How can a small helical protein hold on to a surface where oily side chains lie among charged groups and exposed backbone? Covering the nonpolar parts releases ordered water, but any polar group covered along with them loses its water too and needs a new partner. This is the problem posed by a patch of strands and loops on anthranilate synthase component 2 from Rhodymeniophycidae.

The target sequence is: MILIIDNYDSFTQNLAQYIGELKCRPIIIRNDEISIDKIQQIQPSHIIISPGPGEPQHSGNCLEVIKHYAQILPILGICLGHQGIGYQYGAKIKSINKPMHGKLSKVIHNEEDIFSNIPNPLTANRYHSLIIDNYNLPEDLEITAWTSDGTIMGCRHKKYKLLRGIQFHPESLWTQDGKNILRNFISL

The starting design, a 64-residue minibinder, is: NEEEIEELLRELVRVFLRAYAEGSVEEALFEAMRFILRVQKKISHRAEKRLYRALEELREEYLQ

Structure prediction before any mutation:
Amino acid sequence: MILIIDNYDSFTQNLAQYIGELKCRPIIIRNDEISIDKIQQIQPSHIIISPGPGEPQHSGNCLEVIKHYAQILPILGICLGHQGIGYQYGAKIKSINKPMHGKLSKVIHNEEDIFSNIPNPLTANRYHSLIIDNYNLPEDLEITAWTSDGTIMGCRHKKYKLLRGIQFHPESLWTQDGKNILRNFISL
Amino acid sequence: NEEEIEELLRELVRVFLRAYAEGSVEEALFEAMRFILRVQKKISHRAEKRLYRALEELREEYLQ
Repeated sequence: MILIIDNYDSFTQNLAQYIGELKCRPIIIRNDEISIDKIQQIQPSHIIISPGPGEPQHSGNCLEVIKHYAQILPILGICLGHQGIGYQYGAKIKSINKPMHGKLSKVIHNEEDIFSNIPNPLTANRYHSLIIDNYNLPEDLEITAWTSDGTIMGCRHKKYKLLRGIQFHPESLWTQDGKNILRNFISL
Repeated sequence: NEEEIEELLRELVRVFLRAYAEGSVEEALFEAMRFILRVQKKISHRAEKRLYRALEELREEYLQ
């Protein structure tokens, strides 16, 4: 059972659709309705934190979930969720001058974890106005994917191996191998 | 140690320049980025930061 924490994202149902197509049961709960107690009742095998509007520090209960479950369950943060992982562990979140509105970028990744057997580079759909700043990235975070302009496209905690995020949208039809990235995650 | 960091920096530049000679700046940046991702788990945080900085300098120099 895969828990999707919805940050009020227009595309959360597309993400749930892909999880269902991968033969897994998605459960969607909004960021302000989820709690540690509810997750304990649900007993999910994985947690996905959806994209969404706004800043990660204002993403309902997502930061508390990340902190509590970082060493307990596999977590994948997508876009806003990725930024929340960065923020939780001390990274600076900054705005970009030209927000990305469905732009495709080539992404170099480390071919490990969720990127196992994924083409390198991959073409990914980007839809965001905020990024994790790579300047003075905290020691506990590692970069797992980049664009050529230095934008972080993936991160992982160096010690909490269950915790990773991606800035791009694997649920987009325009993201090369996005469904396979999700398959790699749910197979953990 | 500083000698190992200097060797890593030289290899980063070598990887970049080799790819640049046969391709585009973007392809050269990709090969340098692959190198960093390949080694980053085996090196100190200090070495990692030095490699990130060196990559940024290459980007600034070759992409304007």

All structures and outcomes here are computed predictions rather than measured results. The binder meets the target with its second and third helices, and every residue numbered above 100 belongs to the target. Each mutant is made from, and compared with, the best design so far, called the reference.

What does Y52L, which trades a tyrosine in helix 3 for leucine, do to the starting design?

Result: The calculation rates the two about equally, so Tyr52 stays. Leucine rests against target Ile143 and Trp146 just as tyrosine does, which suggests that the ring is dispensable. Elsewhere, binder Leu37, Gln40 and His45 pick up contacts, while Arg34 leaves target Asn120.

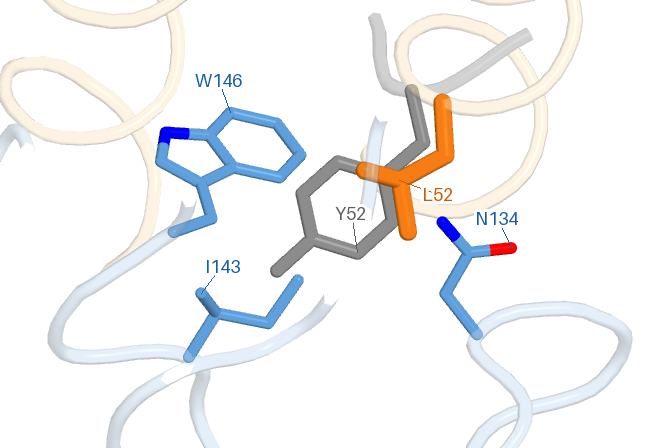
Y52L is shown with the old side chain in gray, the new one in orange and target Asn134, Ile143 and Trp146 in blue. In every panel, a dashed line is a polar contact in that particular model; only those that persist from model to model count as bonds in the text.

How does the binder respond to Q40Y, in helix 2?

Result: It is predicted to bind far worse, and the replacement is dropped. Gln40 forms a hydrogen bond to the backbone of target Ile143, whereas the mutant cannot be placed on the target with confidence. A bulky, rigid ring probably cannot stand in for the slender amide at this strand.

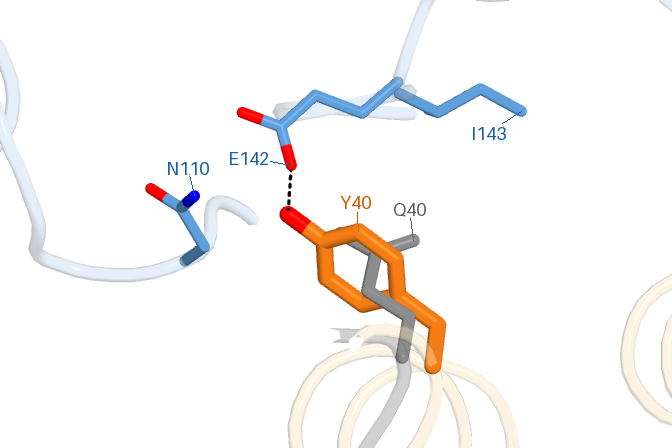
Q40Y is shown beside target Asn110, Glu142 and Ile143.

What happens with Y52M, which puts a flexible methionine in helix 3?

Result: Predicted binding is essentially unchanged, and the reference stands. Met52 keeps the tyrosine's contacts with target Ile143 and Trp146 and also reaches Asn134. Nonpolar side chains of quite different shapes seem to serve equally here.

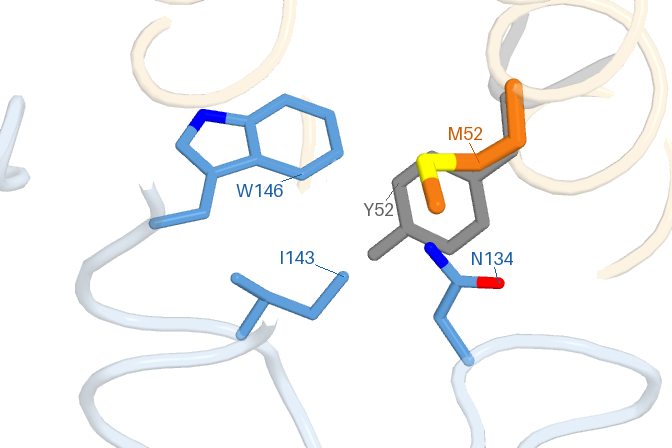
Y52M appears with target Asn134, Ile143 and Trp146.

How does H45Y, an exchange of one ring for another early in helix 3, compare?

Result: This mutant is predicted to bind better and becomes the reference. His45 touches only target Glu139, while Tyr45 lies against both Pro138 and Glu139 and hydrogen-bonds to the backbone of Leu137. Binder Lys49 also gains a hydrogen bond to Asn136. Tyrosine plausibly suits this loop by offering an aromatic face to the proline and a hydroxyl to the backbone.

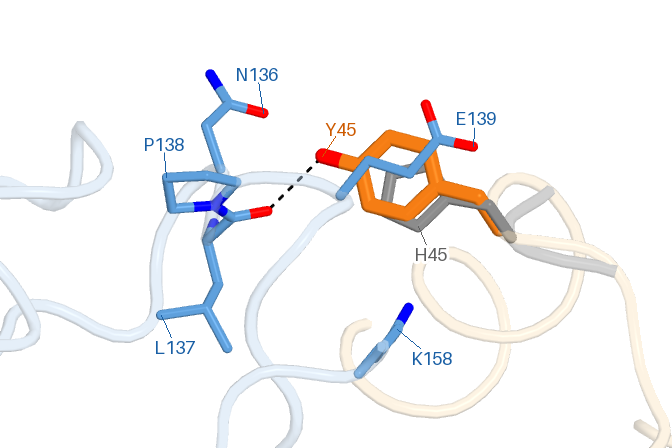
H45Y is shown with target Asn136, Leu137, Pro138, Glu139 and Lys158.

With Tyr45 in place, what is the effect of E56L in helix 3?

Result: The calculation disfavors it, so Glu56 is kept. The glutamate has no steady partner on the target, and leucine adds a contact with Asn134. However, binder Arg59 shifts its hydrogen bond from the backbone of Ser148 to that of Asp149, among other rearrangements. An oily group beside a polar asparagine may gain too little to offset these shifts.

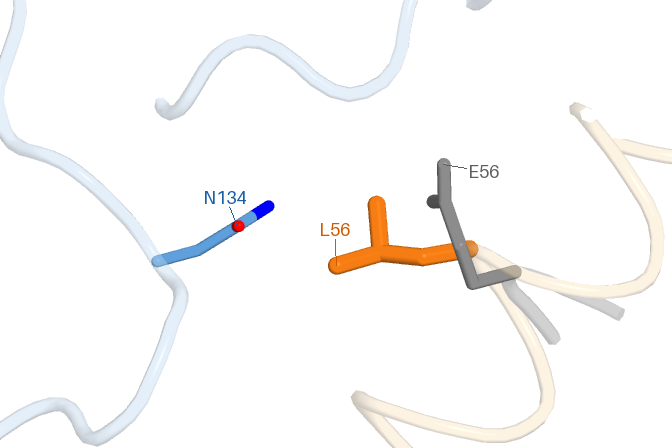
E56L is drawn next to target Asn134.

Does F30M, in helix 2, make a difference?

Result: It makes little difference to the prediction, and Phe30 remains. Phenylalanine touches target Lys106, Ile108 and Ser148, while methionine keeps only Ile108, and binder Arg59 loses its hydrogen bond to Ser148. Covering the nonpolar Ile108 may be the main job of this position.

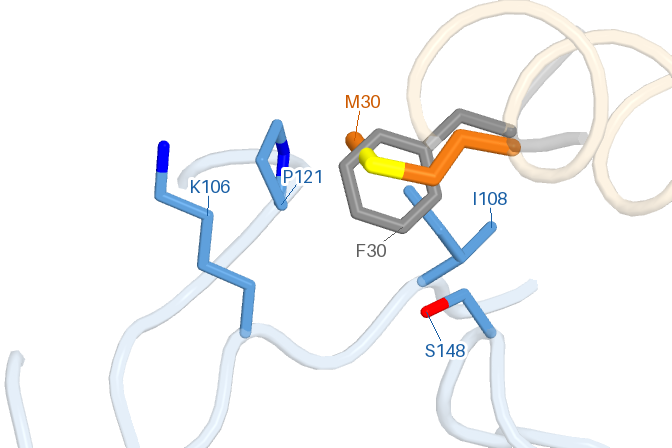
F30M appears among target Lys106, Ile108, Pro121 and Ser148.

What follows from V13R, which places a positive charge in helix 1?

Result: The mutant comes out about level with the reference and is not carried forward. Neither valine nor arginine makes a lasting contact with the target, consistent with a position outside the interface.

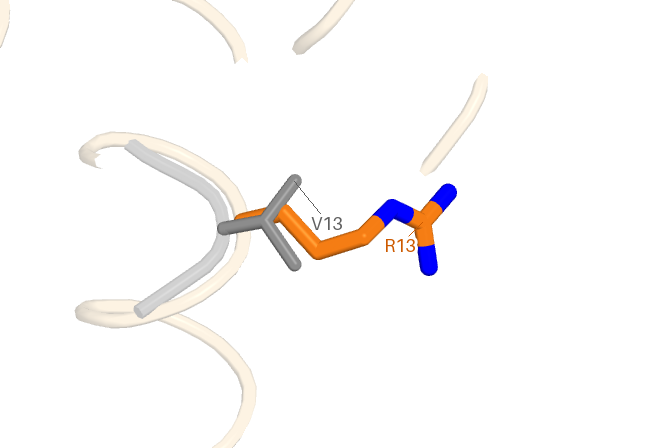
V13R is shown with no target residue near enough to draw.

How does the design fare with L29Q, a polar replacement in helix 2?

Result: It is predicted to bind worse, and Leu29 stays. Leucine only grazes target Ser148, and glutamine settles against it. Yet binder Met33 loses its contact with Ile108, and Arg34 loses its hold on Asn120. The cost may therefore be indirect, through a change in how helix 2 sits.

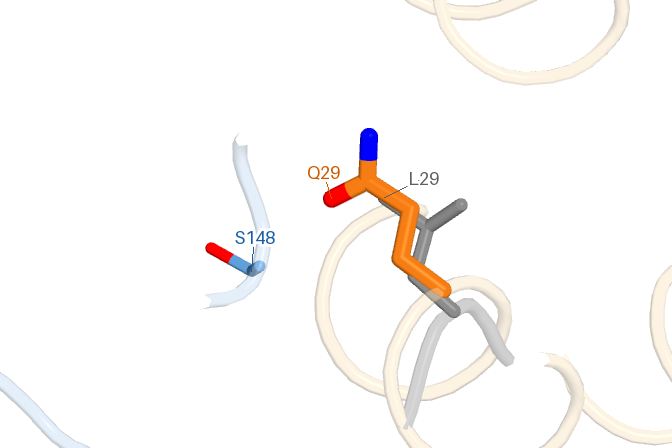
L29Q is shown near target Ser148.

What does the calculation make of Q40F, in helix 2?

Result: It strongly disfavors the mutant, and Gln40 is retained. As with tyrosine, no reliable bound arrangement emerges. The phenylalanine side chain cannot reproduce glutamine's hydrogen bond to the backbone of target Ile143, although these two aromatic mutants do not separate the loss of that bond from the addition of bulk.

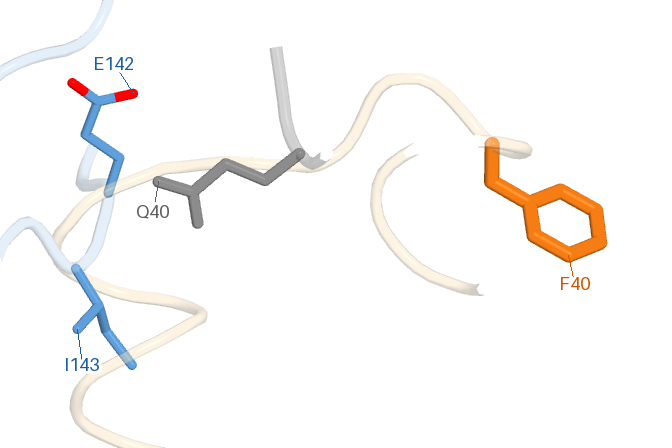
Q40F is overlaid on the earlier design's pose, with target Glu142 and Ile143.

What happens when L37K brings a lysine into helix 2?

Result: Binding is predicted to be far worse, so the reference is unchanged. Leu37 nestles among target Ile108, His109, Asn110 and Thr144, and with lysine the model finds no convincing way to seat the binder. The likely reason is that a charge in this enclosed spot would have to shed its water without adequate compensation.

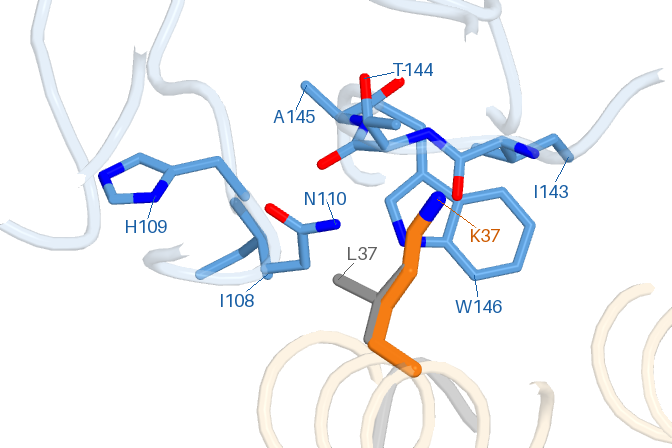
L37K is superimposed on the earlier design's pose, with target residues including Ile108, His109, Asn110, Thr144 and Trp146.

How does L55Y, which enlarges a side chain in helix 3, turn out?

Result: The replacement is disfavored by the calculation and set aside. Both residues lie against target Trp146. Tyrosine adds a hydrogen bond to the backbone of Ser148, and binder Glu56 gains one to Asn134, but Arg59 loses its own to Ser148. The larger ring may be displacing a neighbor, though the contacts do not fully explain the loss.

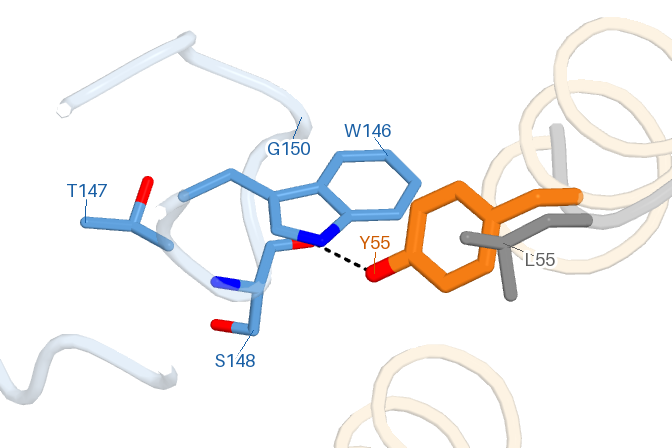
L55Y is shown with target Trp146, Thr147, Ser148 and Gly150.

What is the outcome of Y45E, which puts glutamate early in helix 3?

Result: This mutant is predicted to bind far worse, and Tyr45 is kept. Tyrosine lies along the target loop from Leu137 to Glu139, whereas the mutant has no trustworthy placement. Glutamate lacks the ring that histidine and tyrosine share, and its charge is probably repelled by Glu139.

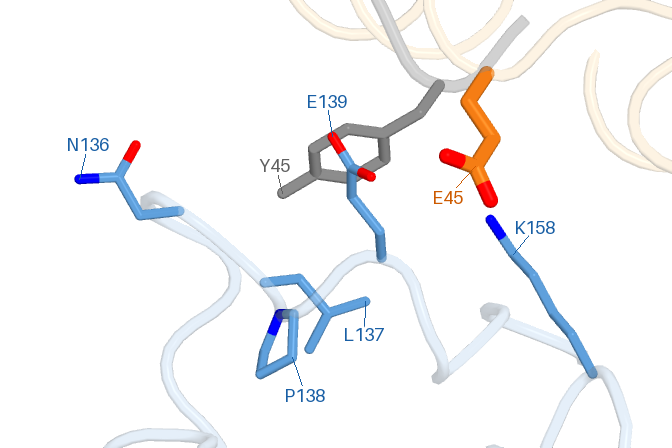
Y45E is laid over the earlier design's pose, beside target Asn136 through Glu139 and Lys158.

How does Y52R, a charged replacement in helix 3, compare with the reference?

Result: The calculation favors it, and the reference now carries both Tyr45 and Arg52. Arginine keeps the contact with target Trp146 but gives up Ile143, while binder Leu37 loses Thr144 and Lys49 loses its hydrogen bond to Asn136. These contacts do not account for the gain. Since leucine and methionine change little here, the positive charge may matter, but no salt bridge appears to support that idea.

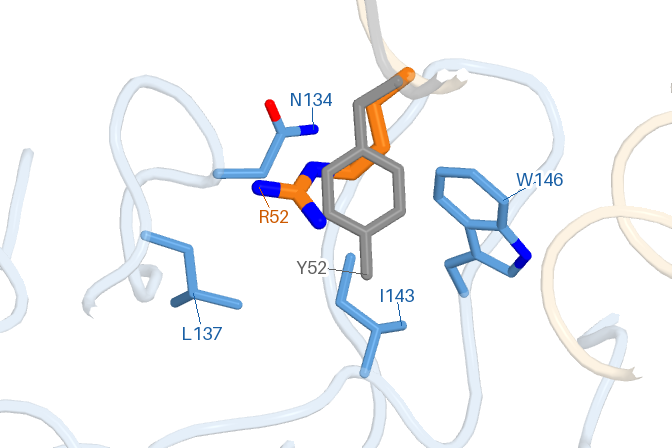
Y52R is drawn with target Asn134, Leu137, Ile143 and Trp146.

What does R59I do, late in helix 3?

Result: The mutant is predicted to bind better, so Ile59 joins the reference. Arg59 touches target Ser148 and Asp149 and hydrogen-bonds to the Ser148 backbone, while isoleucine touches only Asp149. Meanwhile, binder Glu26 gains a hydrogen bond to Ser148 and Phe30 reaches Pro121, although Leu29, Arg34 and Leu37 lose contacts. The benefit may come from helix 2 settling differently once the long arginine is gone.

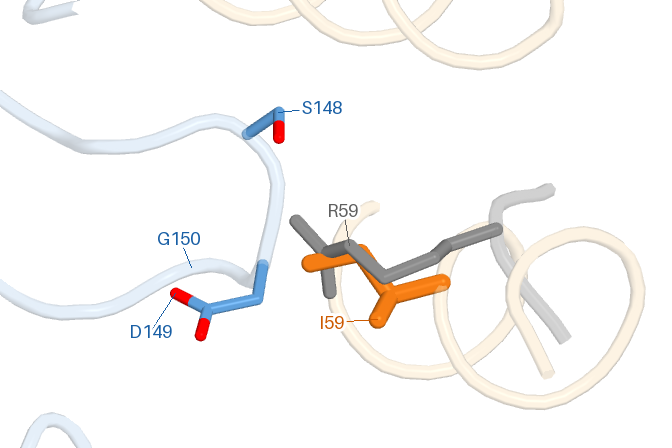
R59I appears beside target Ser148, Asp149 and Gly150.

What comes of E26M, which removes a negative charge from helix 2?

Result: It is heavily disfavored by the calculation, and Glu26 stays. Glutamate sits against target Ser148 and hydrogen-bonds to it, whereas methionine is found against Glu111 instead. This suggests that the bond to the serine helps to position this end of the helix.

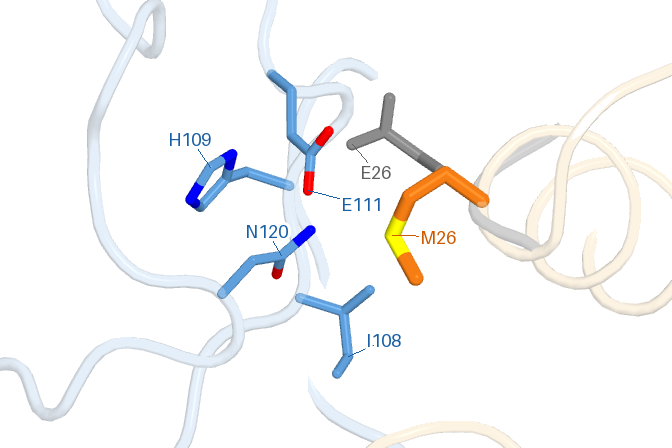
E26M is shown with the old binder overlaid on the new pose, near target Ile108, His109, Glu111 and Asn120.

Does K49R, a swap of one basic residue for another in helix 3, change anything?

Result: Predicted binding stays about the same, and the reference keeps Lys49. Either side chain merely brushes target Asn136, so there seems to be little for the replacement to act on.

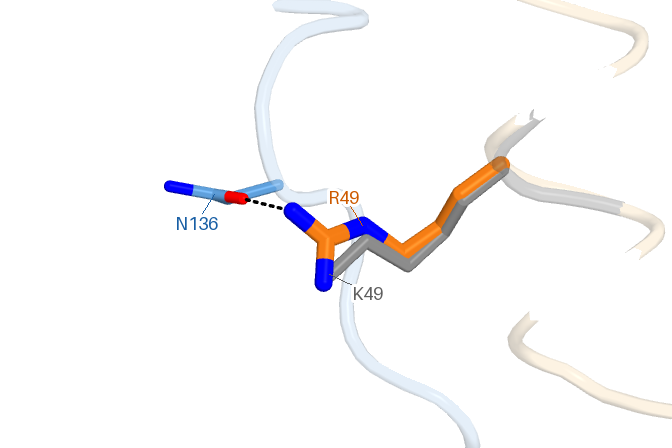
K49R is shown next to target Asn136.

The best design overall combines H45Y, Y52R and R59I. It is predicted to bind far better than the starting design, and its interface is modelled with confidence.

Its sequence is: NEEEIEELLRELVRVFLRAYAEGSVEEALFEAMRFILRVQKKISYRAEKRLRRALEELIEEYLQ

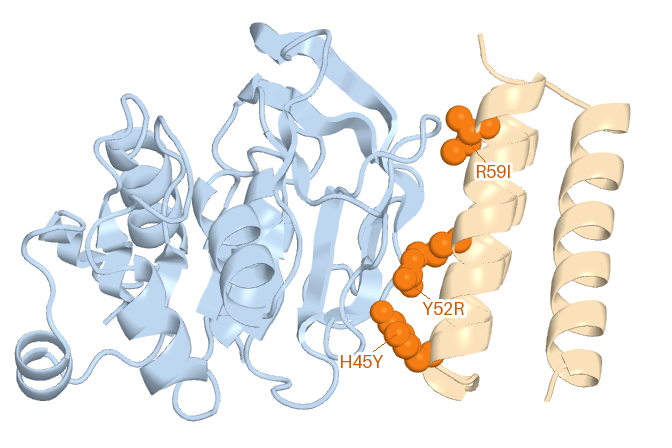
The whole final complex is shown with the target in pale blue, the binder in pale orange and the side chains from H45Y, Y52R and R59I as orange spheres.

For this target, the predictions favor a nonpolar center surrounded by well-placed polar groups. In the center, binder Phe30, Met33, Ile36, Leu37 and Leu55 cover the strands around target Ile108 and Trp146, with methionine also tolerated at position 30. Around it, they favor a glutamine at 40 for the Ile143 backbone, a tyrosine at 45 for the Leu137 to Glu139 loop, and a glutamate at 26 for Ser148, together with isoleucine rather than arginine at 59. Arginine is preferred at 52, where it lies against Leu137 in the final model, for reasons that remain unclear. Salt bridges from binder Lys41 to Glu112 and Glu142, and from binder Glu48 to Lys158, are present in both the starting and final models, but no mutant tests them.

The predictions weigh most heavily against aromatic rings at binder position 40, lysine at 37, glutamate at 45 and methionine at 26. They also disfavor glutamine at 29, tyrosine at 55 and leucine at 56, each of which makes a new or closer contact while disturbing others. A replacement is therefore best judged by its effect on the whole interface.